A minibinder against a Staphylococcus DUF1798 family protein

The binder covered a patch of helices and loops on a Staphylococcus DUF1798 family protein, where aromatic and aliphatic side chains lay among charged residues and serines.

Target sequence: MMYNIIQQLIRYTQMMKERYQKAREGVQYSFHNDVVPFTKEIDTLIDKLNSKEEHVVSLPYMNKMKYQILIQNLETLSVECHYSSTSRKIFMDKLKSVKYDLNYIKESETKYG

Starting binder, 67 residues: NFEELVELLKDYVPSEELIEKLRERYREFLKEYYKEQGIDKEVTEEELSVDVAKLAIKIIREIRKQQ

Folding the sequences together gives this model.
Amino acid sequence: MMYNIIQQLIRYTQMMKERYQKAREGVQYSFHNDVVPFTKEIDTLIDKLNSKEEHVVSLPYMNKMKYQILIQNLETLSVECHYSSTSRKIFMDKLKSVKYDLNYIKESETKYG
Amino acid sequence: NFEELVELLKDYVPSEELIEKLRERYREFLKEYYKEQGIDKEVTEEELSVDVAKLAIKIIREIRKQQ
């Protein structure tokens, strides 16, 4: 169900924020043990969301371009959150954009669906 | 090119060696890129680290699609 997929993605955005905060505090994440498994979990959820792309892009404030940007942001954030060298402004702007889109989709599912 | 890189490196996914091999190749690529573009800039290890990780995951994602 799309609501559950979106809820899980929202939970992962909070985990991305927490990982980035720890990376900025000096935690060094392992590519193999931390980055690979985290991105695999995000990609599983992205694959499920992609199967519902037609529904998502049909929402009033969504379109194919915005959907592609949402997916690209999720994919890049899932890696970038592990590295302190990621710009704080760029990271937080992307994260804010992703959270806005996910919450819109979630609220649209409960209102229109 | 990206597709040749995927074929070259797919036997190293998901090894710790993948990211080290990519690090060396990417450092050389950036050095040549900066030279070609006339950019007077040294490759930093911070820049290299996140860029290499993003490239490595892009390769892994592509390999998953082919399976």

The binder's third helix made most of the contacts. Its I57 sat among target F31, V35, V36, T39 and V79, its K54 paired with target E80, and its R61 and R64 both paired with target D43. All structures and binding outcomes came from computational prediction, with nothing measured at the bench. A script made each candidate by changing the incumbent, the best binder so far.

Candidate 1, P14→G/E46→K/V50→A/R64→P, was predicted to bind worse. K46 reached target S84, but A50 lost target E80, and P64 gave up the salt bridge to target D43. The backbone hydrogen bond to target H32 passed from binder position 14 to S15. Proline may also have disturbed the end of the helix.

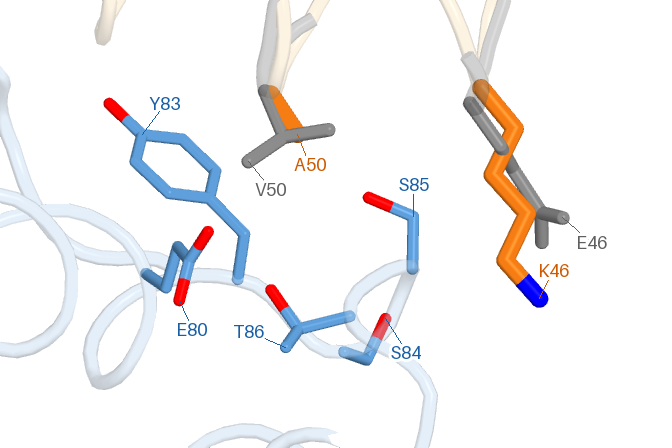
V50→A and E46→K near target E80, Y83, S84 and S85, with old side chains gray, new ones orange and target residues blue. In every panel, a dashed line is a polar contact in that particular model; the description keeps to bonds found in a majority of the models.

Candidate 2, P14→T/S49→Y/A53→K/I57→W, was predicted to be very damaging and could not be placed reliably. Binder A53 had rested against target F31 and Y83, so a long charged lysine there, with tryptophan one turn away, plausibly crowded the nonpolar center.

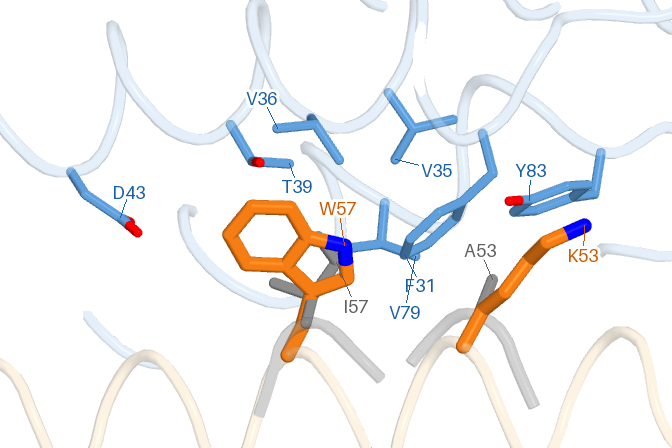
I57→W and A53→K among target F31, V35, V36, T39, V79 and Y83.

In candidate 3, S49→D/V50→T/I57→V/R61→H was predicted to impair binding. The shorter V57 no longer reached target V35 or V36, and T50 lost target E80. H61 still touched target D43, but without arginine's salt bridge or its hydrogen bonds to target S78 and the E75 backbone. Side-chain reach seemed to matter.

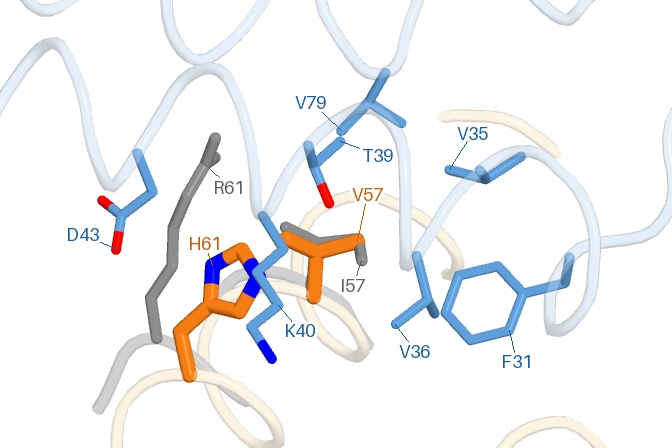
R61→H and I57→V beside target F31, V35, V36, T39 and D43.

Candidate 4 carried E46→R/I57→M/R64→I and was predicted to bind far worse. No dependable complex emerged. Isoleucine could not reproduce binder R64's pairing with target D43, and flexible methionine may have fitted the hydrophobic patch less well than branched I57.

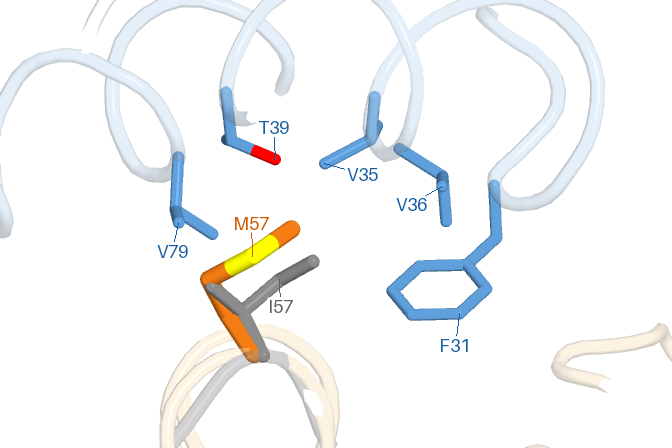
I57→M laid onto the incumbent's pose, with target F31, V35, V36, T39 and V79.

E16→A/E46→Q/R61→I/R64→N, candidate 5, was predicted to be strongly deleterious, and the binder's position became uncertain. Both arginines facing target D43 were gone, which probably left that carboxylate without a charged partner.

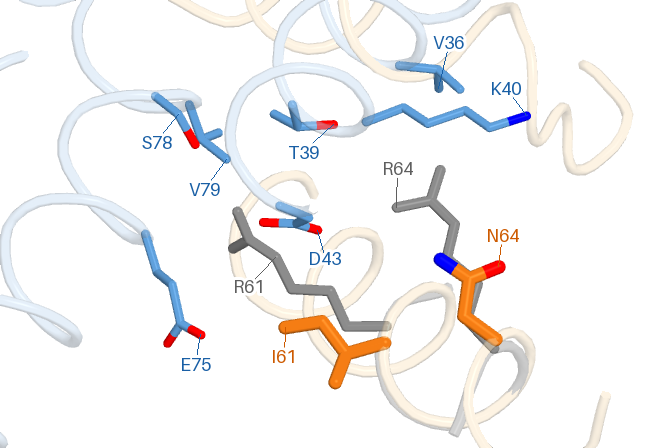
R61→I and R64→N laid onto the incumbent's pose, near target K40, D43, E75 and S78.

For candidate 6, A53→V/A56→S/I57→N/I60→T, the prediction was much worse binding, with no trustworthy arrangement of the chains. All four original residues had touched target F31. Surrounding that ring with polar groups would be expected to cost hydrophobic burial.

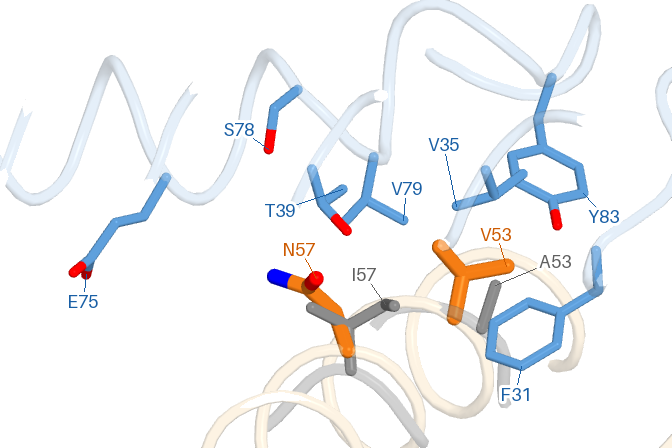
I57→N and A53→V laid onto the incumbent's pose, near target F31, T39, V79 and Y83.

Candidate 7, E46→N/I57→F/R61→F/R64→W, was predicted to be very harmful. Its placement was too uncertain to read contacts from. Aromatic rings could not replace the salt bridges to target D43, and phenylalanine may have been too bulky for the space binder I57 had filled.

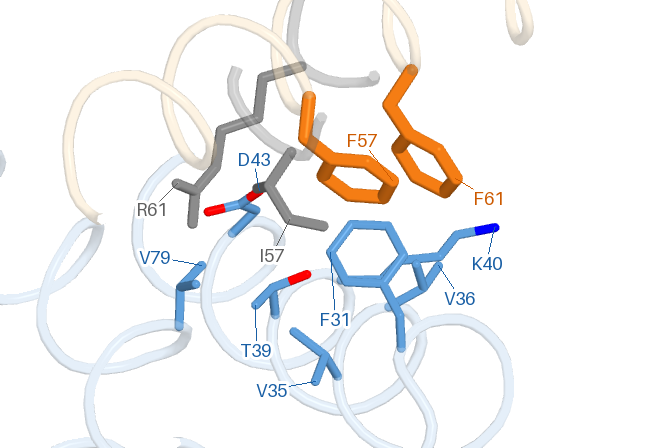
I57→F and R61→F with target F31, V36, T39, D43 and V79.

Candidate 8, N1→S/I19→Y/S49→Q/A56→G, was predicted to bind better and became the incumbent. Q49 lay against target Y83, which serine had only grazed. Y19 kept the contact with target F31, now between two aromatic rings, while G56 hardly met it and S1 made no lasting contact. Fuller coverage of the target's rings may have helped, though no change was tested alone.

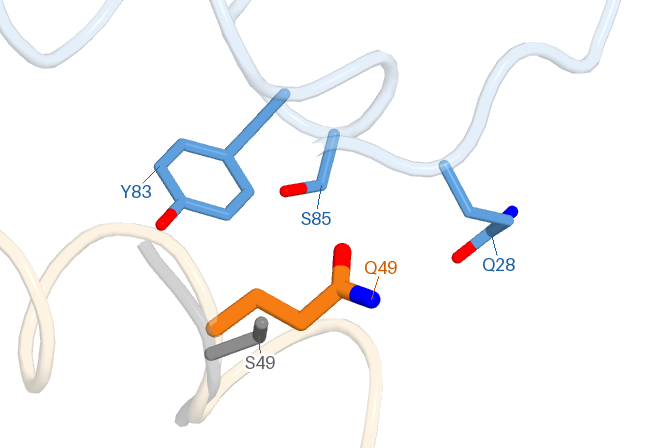
S49→Q beside target Q28, Y83 and S85.

Y19→K/V50→I/A53→I in candidate 9 was predicted to impair binding severely, leaving no reliable complex. Lysine put a charge where tyrosine had met target F31, and the larger residues at binder positions 50 and 53 may have crowded target Y83.

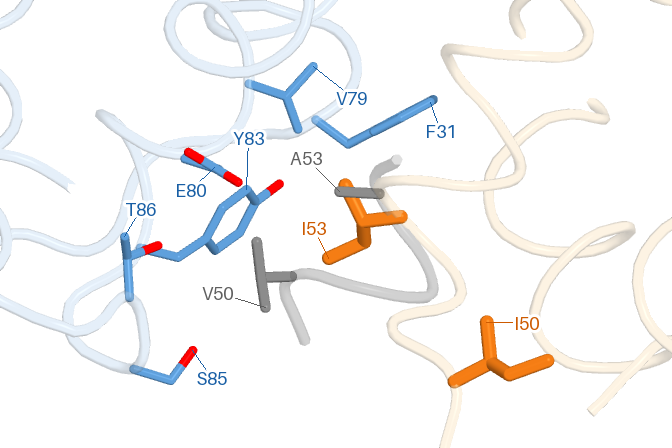
A53→I and V50→I near target F31, V79, E80 and Y83.

Candidate 10 introduced P14→A/E16→D/L18→V/Y19→L and was predicted to bind worse. D16 formed a hydrogen bond to target H32, and L19 still met target F31. However, V18 lost a faint contact with that ring, and binder V50 lost target E80. The new bond apparently did not make up for thinner packing.

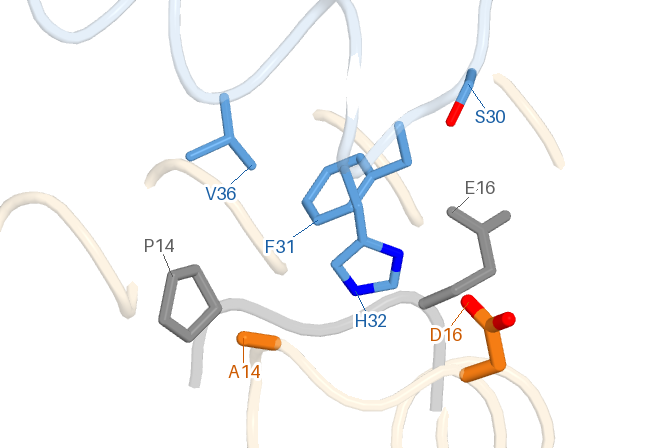
E16→D and P14→A near target S30, F31, H32 and V36.

In candidate 11, L9→M/E46→F/L48→I was predicted to be beneficial, and all three changes were carried forward. Binder E46 had by then only brushed target S85, whereas F46 lay against both target S84 and S85. A broad ring covering this loop seemed the likeliest cause, although M9 and I48, with no stable target contact, could have acted through the binder's fold.

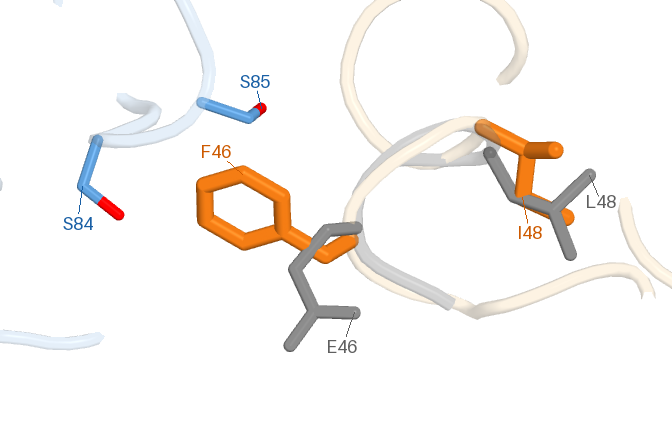
E46→F and L48→I, shown with target S84 and S85.

Candidate 12, K21→E/F46→E/Q49→E/I57→L, was predicted to be deleterious. E46 surrendered most of the contact with the target's serine loop, and E49 kept target Y83 but lost S85. L57 missed target V35 and V36, as valine had, suggesting that isoleucine's shape mattered beyond its hydrophobicity.

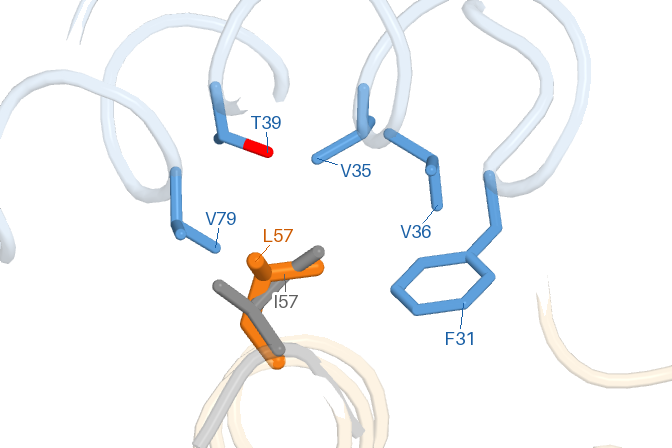
I57→L among target F31, V35, V36, T39 and V79.

With E16→L/Y19→D/R61→Q/R64→M, candidate 13 was predicted to bind far worse and found no convincing position. It probably suffered both from an acid beside target F31 and from neutral residues opposite target D43.

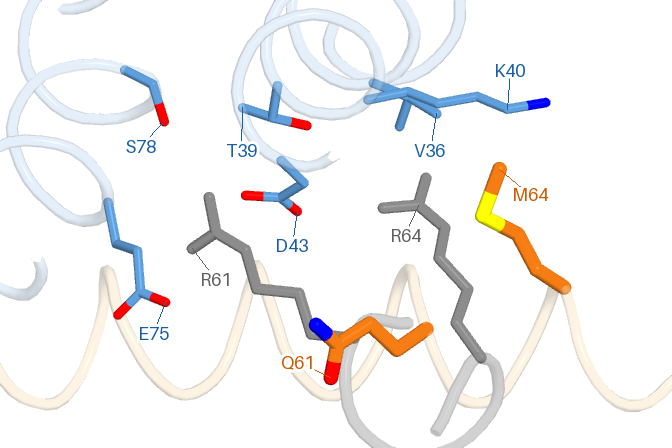
R61→Q and R64→M near target K40, D43, E75 and S78.

E16→D/L18→Y/I60→F/R64→M, candidate 14, was predicted to be highly damaging. Y18 gained a firmer contact with target F31, but F60 left that ring and kept only target V36. D16 scarcely reached target H32, and M64 lost target K40 and D43. Candidate 1 had lost the same salt bridge at less cost, so the other changes probably contributed.

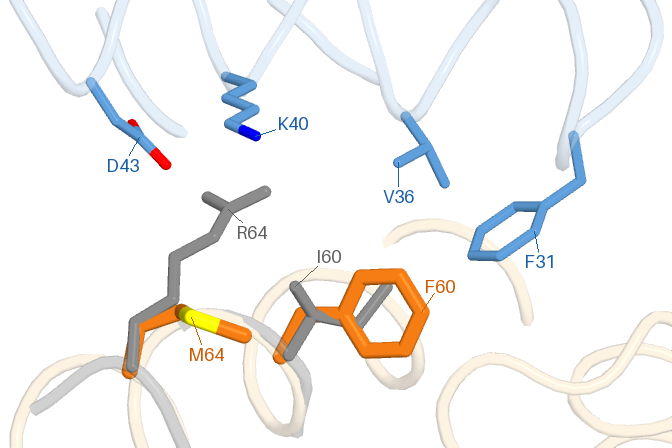
I60→F and R64→M beside target F31, V36, K40 and D43.

Candidate 15, S15→D/E16→P/Y19→I/F46→E, was predicted to be harmful. P16 and I19 preserved the contacts with target H32 and F31, respectively. E46, however, only skimmed target S85, and binder I60 slipped off target V36. The result was consistent with a benefit from the binder's aromatics at 19 and 46, without separating them.

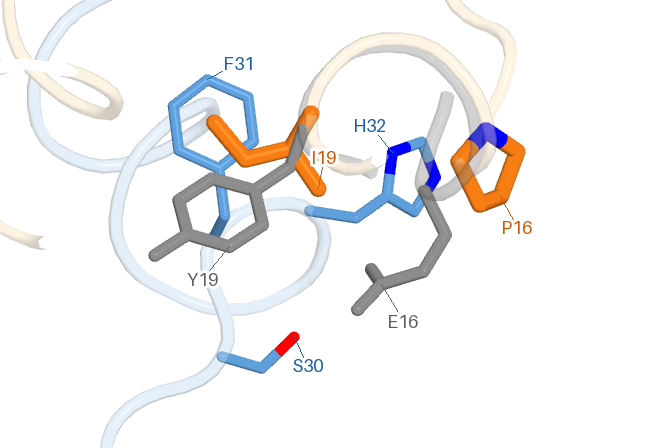
E16→P and Y19→I near target S30, F31 and H32.

For candidate 16, Y19→I/F46→A/I48→L/A53→P, worse binding was predicted. P53 retained target F31 and Y83, and binder Q49 gained hydrogen bonds to target S85. Yet A46 hardly reached that loop, and binder I60 again lost target V36. The lost packing may have outweighed the added polar bonds, and proline may have strained the helix.

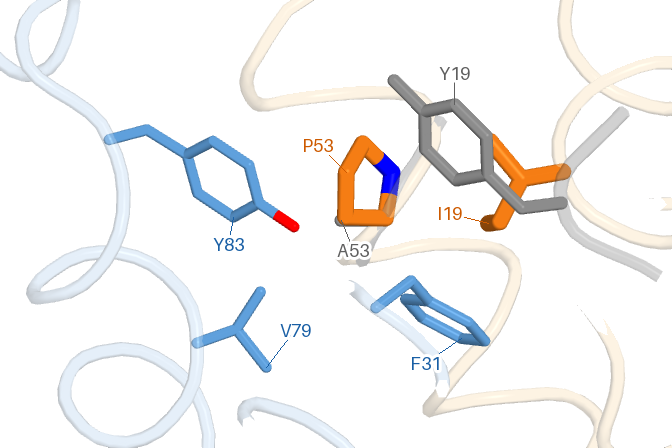
A53→P and Y19→I with target F31, V79 and Y83.

Candidate 17, P14→A/Y19→A/G56→S/R61→K, was predicted to impair binding greatly. S56 met target F31, but A19 no longer did. K61 kept a salt bridge to target D43 while losing the hydrogen bonds to target E75 and S78. Binder R64 lost its own bridge and sat near the like charge of target K40. Positive charge alone seemed unable to sustain the network made by arginine's forked tip.

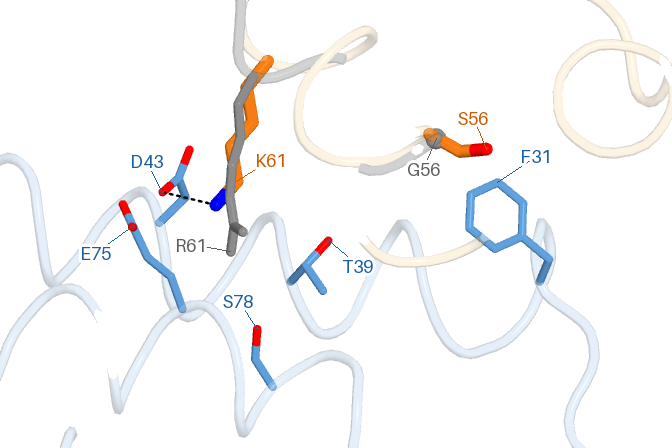
R61→K and G56→S near target F31, T39, D43, E75 and S78.

Candidate 11 was the best design overall and was predicted to bind far better than the start. It carried N1→S/L9→M/I19→Y/E46→F/L48→I/S49→Q/A56→G, and its interface was modelled with confidence.

Final sequence: SFEELVELMKDYVPSEELYEKLRERYREFLKEYYKEQGIDKEVTEFEIQVDVAKLGIKIIREIRKQQ

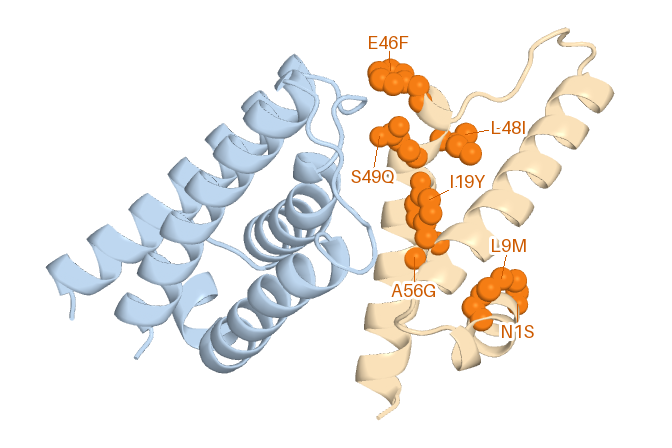
The final complex, with the target pale blue, the binder pale orange and side chains that differ from the start as orange spheres.

The predictions favored a closely fitted nonpolar center: binder isoleucine at 57 spanning target F31, V35, V36, T39 and V79, supported by isoleucine at 60, valine at 50 and a small alanine at 53. Beside it, they favored binder arginines at 61 and 64 for target D43, with the former also bonding to target E75 and S78. Binder K54 paired with target E80 but was never varied. At the rim, the favored binder placed tyrosine at 19 on target F31, glutamine at 49 on target Y83 and S85, and phenylalanine at 46 over target S84 and S85.

Because changes always came in groups, these preferences remained inferences. With that limit, the predictions argued against bulky, polar or reshaped replacements at binder position 57, larger residues at 53, charged or tiny ones at 19, and giving up either arginine facing target D43.